# Nanobody substitutions against RNA polymerase sigma-54 factor

The target is RNA polymerase sigma-54 factor from Gammaproteobacteria.

Target sequence: MAAKDLRDCLLIQLSQFDKTTPWLEEARLIISDHLDLLANHDFRTLMRVTRLKEDVLKEAVNLIQSLDRARAVDPDWRT

Starting nanobody, numbered sequentially along the chain: QVQLQESGGGLVQAGGSLRLSCAASGSTRNILFTGWYRQAPGKEREFVAGILRSGGTLYADSVKGRFTISRDNDTVYLQMNSLKPEDTAVYYCAALARDSPDSYDYTNYWGQGTQVTVSS

Structure prediction before any mutation:
């Protein structure tokens, strides 16, 4: 199934992690409801609307930033 | 597409150390996350530690400060210090990898596991 946008691409990737992996629910929340705040680096508002503590938010964001974007091609795939 | 081989398990006394290795082969550049999971008899499999493609690391609360995950090329290591009888389990390496550049399909690849037994 092809992703329709960035949000969908990120959520598909999260769904493939083993369920016991930490920070999945927190990452899913940010991607689903607040992706614009993350894109604008509005971490203060993100903490307020998600009710996540700063250290938890940092971990969830780190997980999100490690994921593939909506692009179908990664330069490393061509080598 | 990805094959994983765990090694380094064994029997050790409480307080001892072991180092687990997870050697990946195949399409390893497409791995976004490699993790160690464990399953003790009669319990559900649980997360232990993981390393992101970015190098960021994740740990279960029960192992923080005692276990360290690291990566060198296509091999992921789990250094386990200050081992406790509660750490006794089969340890599994798993890698989440993208299946092709043209799809958003990902697969978790699993090793066969390595036994860690910590005697008191």
């Amino acid at each position: 199934m092809a992703a329709k946008d960035l949000r969908d691409c990120l959520l598909i990737q999260l769904s493939q992690f083993d369920k016991t992996t930490p920070w999945l629910e927190e990452a899913r929340l940010i991607i689903s409801d607040h992706l614009d705040l993350l894109a604008n680096h509005d971490f203060r508002t993100l903490m307020r609307v998600t009710r996540l503590k700063e250290d938890v938010l940092k971990e969830a964001v780190n997980l999100i930033q490690s994921l593939d974007r909506a692009r179908a091609v990664d330069p490393d795939w061509r080598t | 597409q990805v094959q994983l081989q765990e090694s380094g398990g064994g029997l050790v006394q409480a307080g001892g150390s072991l180092r687990l290795s997870c050697a990946a082969s195949g399409s390893t550049r497409n791995i976004l996350f490699t993790g160690w999971y464990r399953q003790a008899p009669g319990k559900e499999r649980e997360f232990v530690a993981g390393i992101l493609r970015s190098g960021g690391t994740l740990y279960a609360d029960s192992v923080k400060g005692r276990f360290t995950i690291s990566r060198d090329n296509d091999t992921v290591y789990l250094q386990m210090n200050s081992l406790k009888p509660e750490d006794t389990a089969v340890y599994y390496c798993a890698a989440l990898a993208r299946d092709s550049p043209d799809s958003y399909d990902y697969t978790n690849y699993w090793g066969q596991g390595t036994q860690v037994t910590v005697s008191s």

All structures and binding changes here are computational predictions, not measurements.

## Design 1: L58H and L96I

The nanobody's Leu58, in CDR2, rests against target Pro22 and Trp23, while Leu96, in CDR3, meets target Gln16 and Phe17. What happens with histidine at 58 and isoleucine at 96?

Prediction: The pair is computed to be highly unfavorable, so the starting sequence remains the working design. No reliable binding pose emerges. Added polarity at 58 or altered branching at 96 could be responsible.

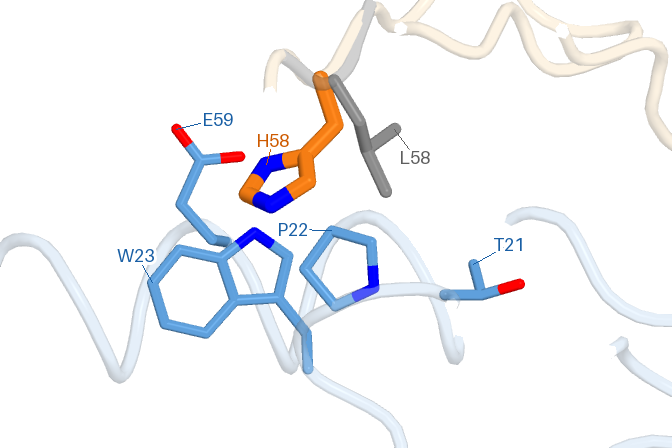
L58H laid onto the earlier pose near target Thr21, Pro22, Trp23 and Glu59, with the old side chain gray, the new one orange and target residues blue. Here and below, any dashes link polar atoms that lie close in one sampled model; the description keeps to bonds found in a majority of the models.

## Design 2: G56R

Gly56, in the nanobody's CDR2, only grazes target Asn62. How does arginine fare here?

Prediction: It underperforms the working design by a wide margin in silico and is dropped. The complex cannot be modelled with confidence. Arginine may be too bulky, or the loop may need glycine's backbone freedom.

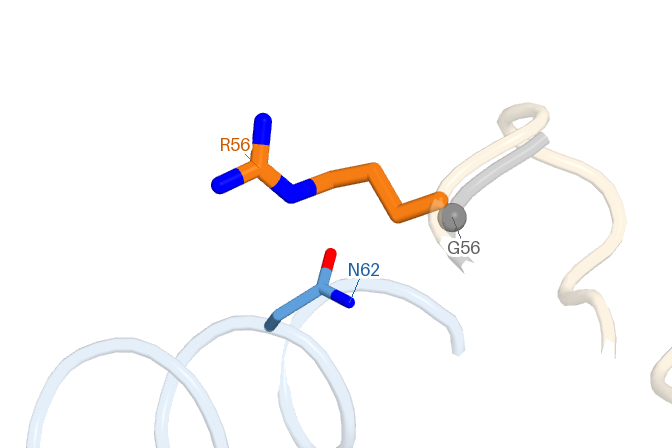
G56R beside target Asn62.

## Design 3: L96G

The nanobody's Leu96 lies against target Gln16 and Phe17. What follows when glycine replaces it?

Prediction: The substitution is predicted to be severely damaging, and Leu96 stays. No dependable pose is found. Removing the side chain probably strips nonpolar cover from Phe17 and loosens CDR3.

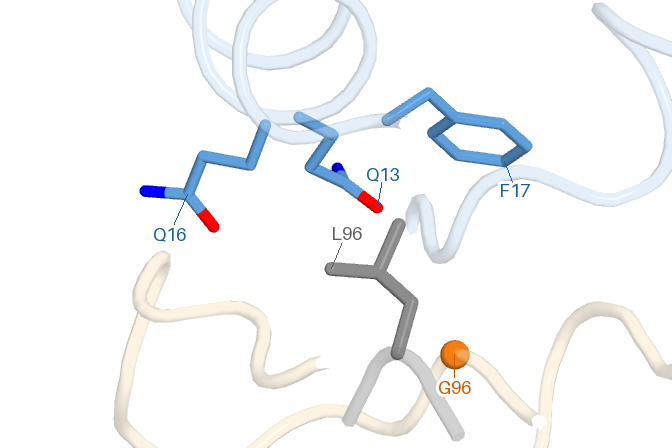
L96G near target Gln13, Gln16 and Phe17.

## Design 4: R53I

In CDR2, the nanobody's Arg53 forms a salt bridge with target Asp68 and a hydrogen bond to the backbone of target Ser66. What is the effect of isoleucine?

Prediction: This design falls far below the working design in silico and is set aside. Its placement on the target is uncertain. Isoleucine offers neither a charge nor a side-chain hydrogen-bond donor, which likely explains the loss.

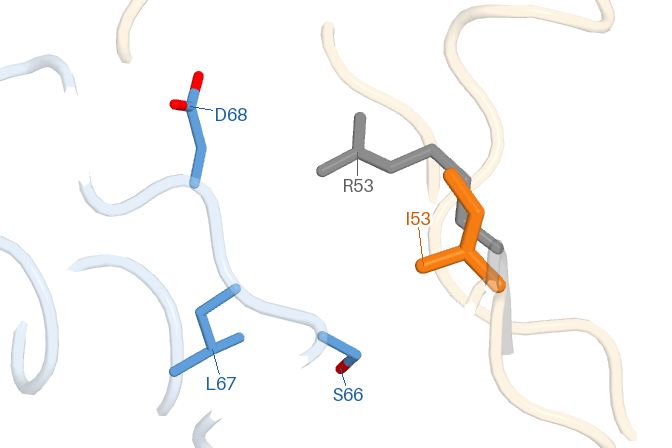
R53I near target Ser66, Leu67 and Asp68.

## Design 5: P101N

Pro101, in the nanobody's CDR3, leans on target Trp77. How does asparagine compare?

Prediction: P101N outperforms the starting sequence in silico and becomes the working design. Asn101 makes no persistent target contact. The nanobody's Asn30 also stops lying against Trp77, and its Asn108 loses a hydrogen bond to the backbone of target Gln16. These contacts do not explain the gain, though removing proline might let the loop settle more comfortably.

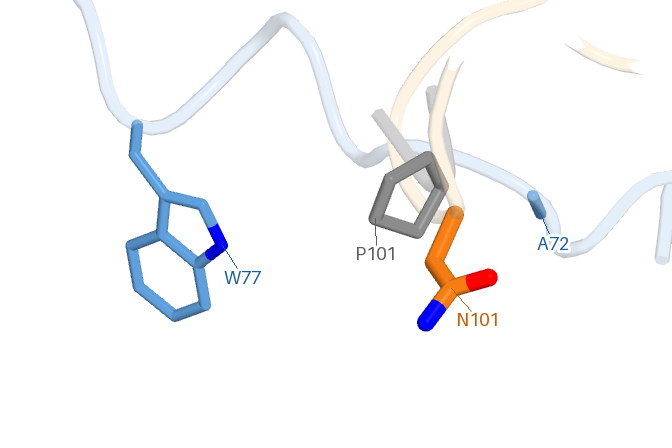
P101N with target Ala72 and Trp77.

## Design 6: R98L

The nanobody's Arg98, in CDR3, makes a salt bridge with target Asp68. What does leucine do in its place?

Prediction: R98L is computed to be strongly unfavorable, and the working design keeps Arg98. The model finds no convincing arrangement of the two proteins. A nonpolar side chain probably suits this charged patch poorly.

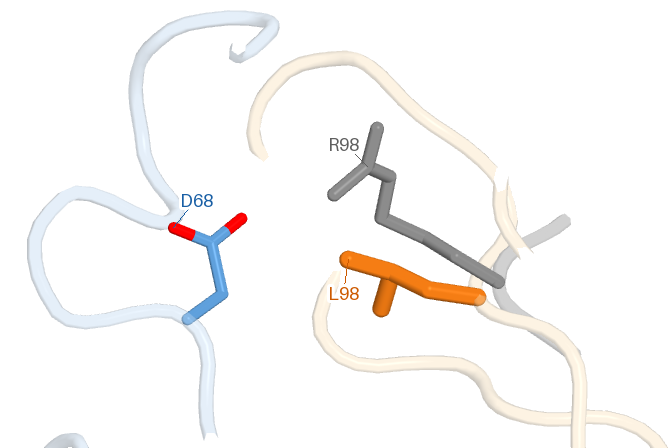
R98L beside target Asp68.

## Design 7: Y106K

Tyr106, in the nanobody's CDR3, lies against target Gln13, Gln16 and Asp68 and hydrogen-bonds to Asp68. How does lysine perform?

Prediction: Lysine is predicted to be very damaging and is not adopted. No trustworthy pose results. Although lysine could in principle pair with Asp68, it lacks the broad ring that seems to fit against the target's glutamines.

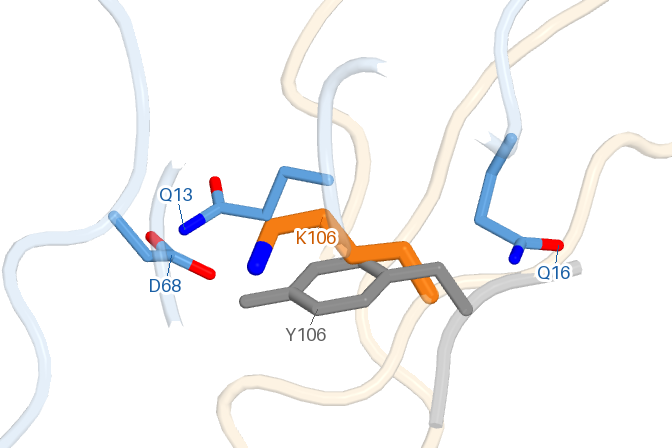
Y106K laid onto the earlier pose near target Gln13, Gln16 and Asp68.

## Design 8: F33Y and R98L

The nanobody's Phe33, in CDR1, contacts target Phe17 and Thr21, and Arg98 pairs with target Asp68. What comes of combining tyrosine at 33 with leucine at 98?

Prediction: The combination greatly underperforms in silico, leaving the working design unchanged. The binding mode is unresolved. R98L alone already gives such an outcome, so the effect of tyrosine's extra hydroxyl remains unknown.

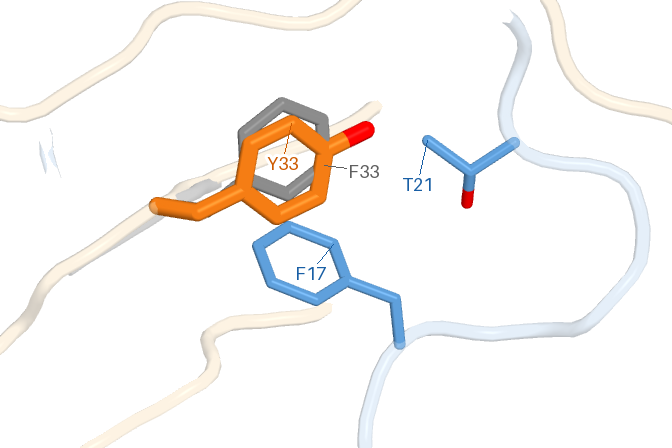
F33Y near target Phe17 and Thr21.

## Design 9: Y104R

In CDR3, the nanobody's Tyr104 sits against target Cys9 and Ala70 and hydrogen-bonds to the backbone of target Arg71. What happens when it becomes arginine?

Prediction: The substitution is computed to be favorable and joins P101N in the working design. Arg104 gives up those contacts and only brushes target Ile12, so direct interactions do not account for the improvement. A longer-range attraction to the target's helical Asp5 and Asp8 is one possibility.

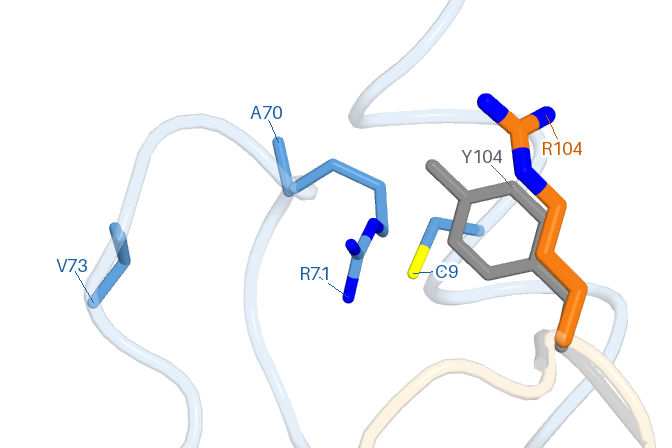
Y104R with target Cys9, Ala70, Arg71 and Val73.

## Design 10: L32I and L52Y

The nanobody's Leu32, in CDR1, lightly touches target Gln13, Ser66, Leu67 and Asp68. Leu52, in CDR2, rests on the target helix at Asn62, Leu63 and Ser66. How do isoleucine at 32 and tyrosine at 52 fare together?

Prediction: The pair is predicted to be advantageous, and both substitutions enter the working design. Each new residue keeps its predecessor's neighbors. Elsewhere, the nanobody's Arg104 gains a salt bridge with target Asp5, while its Leu58 loses contact with target Trp23. Tyrosine may cover the helix more fully, but neither substitution can be credited alone.

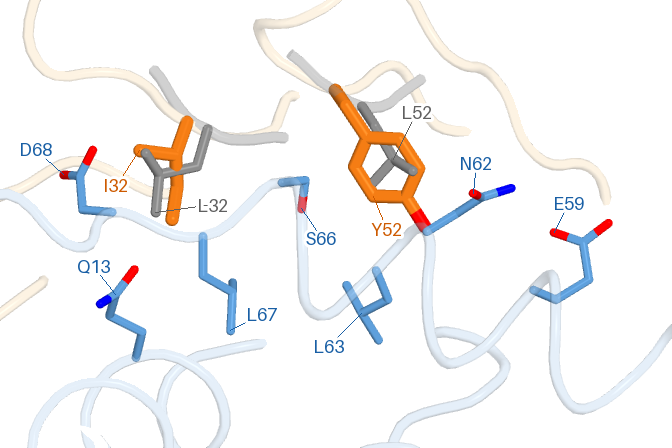
L52Y and L32I near target Gln13, Glu59, Asn62, Leu63, Ser66, Leu67 and Asp68.

## Design 11: N108S

Asn108, in the nanobody's CDR3, makes only glancing contact with target Gln16, Phe17 and Asp18. What is the effect of the smaller serine?

Prediction: N108S is computed to be markedly unfavorable, so Asn108 stays. Ser108 hydrogen-bonds to the backbone of Gln16, but the salt bridge between nanobody Arg104 and target Asp5 disappears. CDR3 may shift, gaining a local bond at the expense of its overall fit.

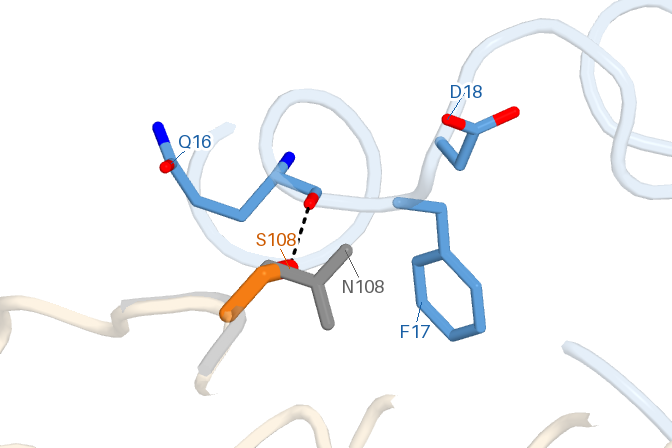
N108S near target Gln16, Phe17 and Asp18.

## Design 12: Y52R

The nanobody's Tyr52 covers target Asn62, Leu63 and Ser66. How does arginine compare?

Prediction: Arginine underperforms in silico, and the working design retains tyrosine. Arg52 still meets Asn62 and Ser66 but loses Leu63. Both leucine and tyrosine reach that nonpolar residue, suggesting that the site prefers a hydrophobic surface to a charged one.

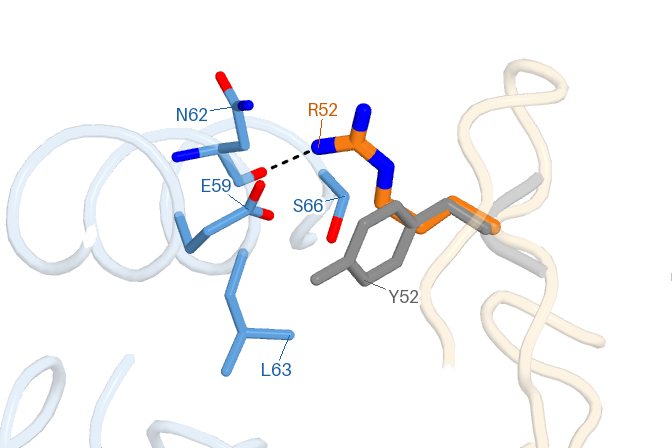
Y52R near target Glu59, Asn62, Leu63 and Ser66.

## Design 13: I32P

The nanobody's Ile32 skims target Gln13, Ser66, Leu67 and Asp68. What follows when proline takes its place?

Prediction: Proline is predicted to be highly damaging and is discarded. The nanobody has no well-defined position on the target. With such light contacts at stake, the cause may lie in the backbone: unlike leucine or isoleucine, proline restricts it and removes its amide hydrogen, possibly distorting CDR1.

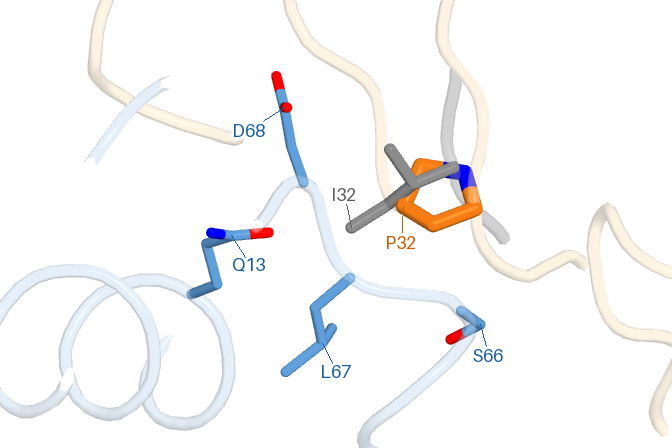
I32P near target Gln13, Ser66, Leu67 and Asp68.

## Design 14: L58W

In the working design, the nanobody's Leu58 rests against target Pro22. What does tryptophan do here?

Prediction: This design underperforms severely in silico, and Leu58 is kept. No credible pose is obtained. Aromatic rings often stack well on proline, but this space may suit a compact aliphatic side chain better. That would also fit the outcome of the paired design containing His58.

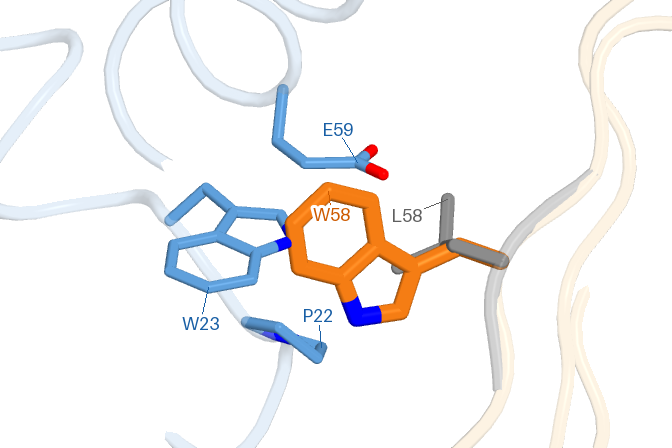
L58W laid onto the earlier pose near target Pro22, Trp23 and Glu59.

## Design 15: F33M and L96F

The nanobody's Phe33 touches target Phe17 and Thr21, while Leu96 touches target Gln16 and Phe17. What happens with methionine at 33 and phenylalanine at 96?

Prediction: Together they are computed to be very unfavorable, and neither is carried forward. Both keep their predecessors' partners, and Phe96 adds target Gln13. Nanobody Ile32 settles against target Ser66, while nanobody Arg104 and Tyr106 gain backbone hydrogen bonds with Gln16.

However, nanobody Phe47 loses its backbone hydrogen bond with target Thr20, and Arg104 loses its salt bridge with target Asp5. Repacking around Phe17 may displace the interface in a way the added contacts cannot offset.

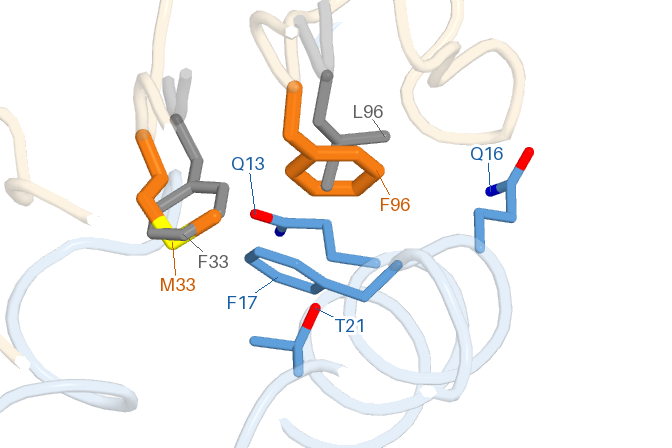
L96F and F33M near target Gln13, Gln16, Phe17 and Thr21.

## Design 16: F33M and Y106T

The nanobody's Phe33 meets target Phe17 and Thr21. Its Tyr106 lies along target Gln13 and Gln16 and hydrogen-bonds to target Asp68. How do methionine at 33 and threonine at 106 perform?

Prediction: Heavy damage is predicted, and the working design stands. The pose cannot be assigned with confidence. Threonine, like lysine, lacks tyrosine's ring and may also be too short to reach Asp68, though F33M could share the blame.

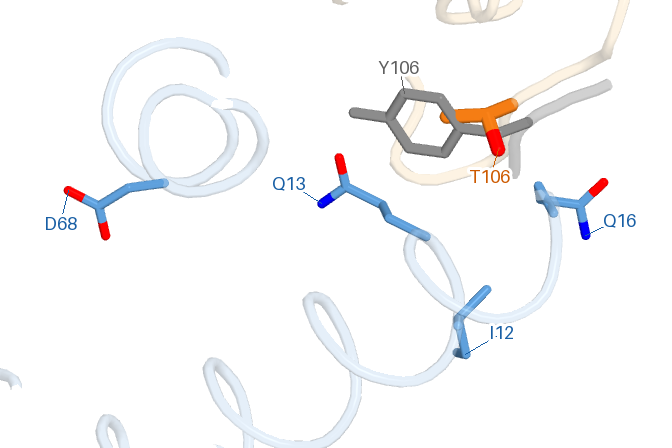
Y106T near target Ile12, Gln13, Gln16 and Asp68.

## What this target wants from a binder

The best design overall is Design 10, carrying L32I, L52Y, P101N and Y104R. It far outperforms the starting nanobody in silico, with a confidently modelled interface.

Final sequence: QVQLQESGGGLVQAGGSLRLSCAASGSTRNIIFTGWYRQAPGKEREFVAGIYRSGGTLYADSVKGRFTISRDNDTVYLQMNSLKPEDTAVYYCAALARDSNDSRDYTNYWGQGTQVTVSS

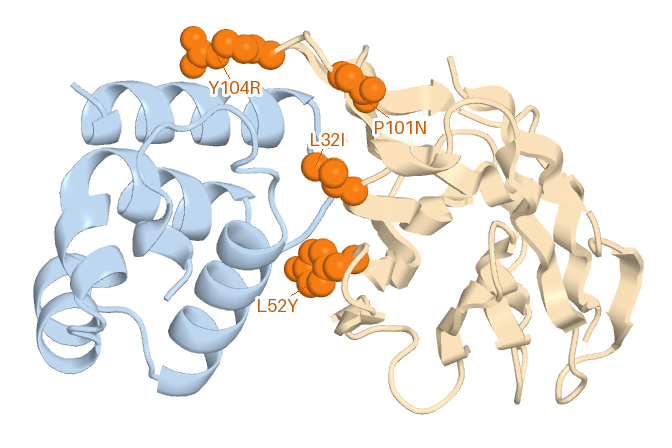
The final complex, with the target pale blue, the nanobody pale orange and the substituted side chains as orange spheres.

Around the target loop from Phe17 to Pro22, the predictions favor keeping the nanobody's hydrophobic Phe33, Leu58 and Leu96, although Phe33 is only ever changed alongside another residue. Nanobody framework residues, never varied here, also hold this loop: Arg45 pairs with Asp18, Tyr37 hydrogen-bonds to Thr21, Phe47 lies along Thr20 to Pro22, and Trp110 touches Asp18.

Near target Asp68, the predictions favor nanobody Arg53 for its salt bridge and Tyr106 for its ring and hydroxyl. Arg98 is preferred to leucine, though it ends up near the like-charged target Arg71, leaving its role uncertain. Elsewhere on the nanobody, they favor Tyr52 over target Leu63, arginine at 104 within reach of target Asp5, and asparagine over proline at 101.

The predictions argue against nonpolar replacements for the nanobody's Arg53 and Arg98, arginine at 52 or 56, tryptophan at 58, glycine at 96, proline at 32, lysine at 106 and serine at 108. Extra contacts alone do not guarantee better predicted binding.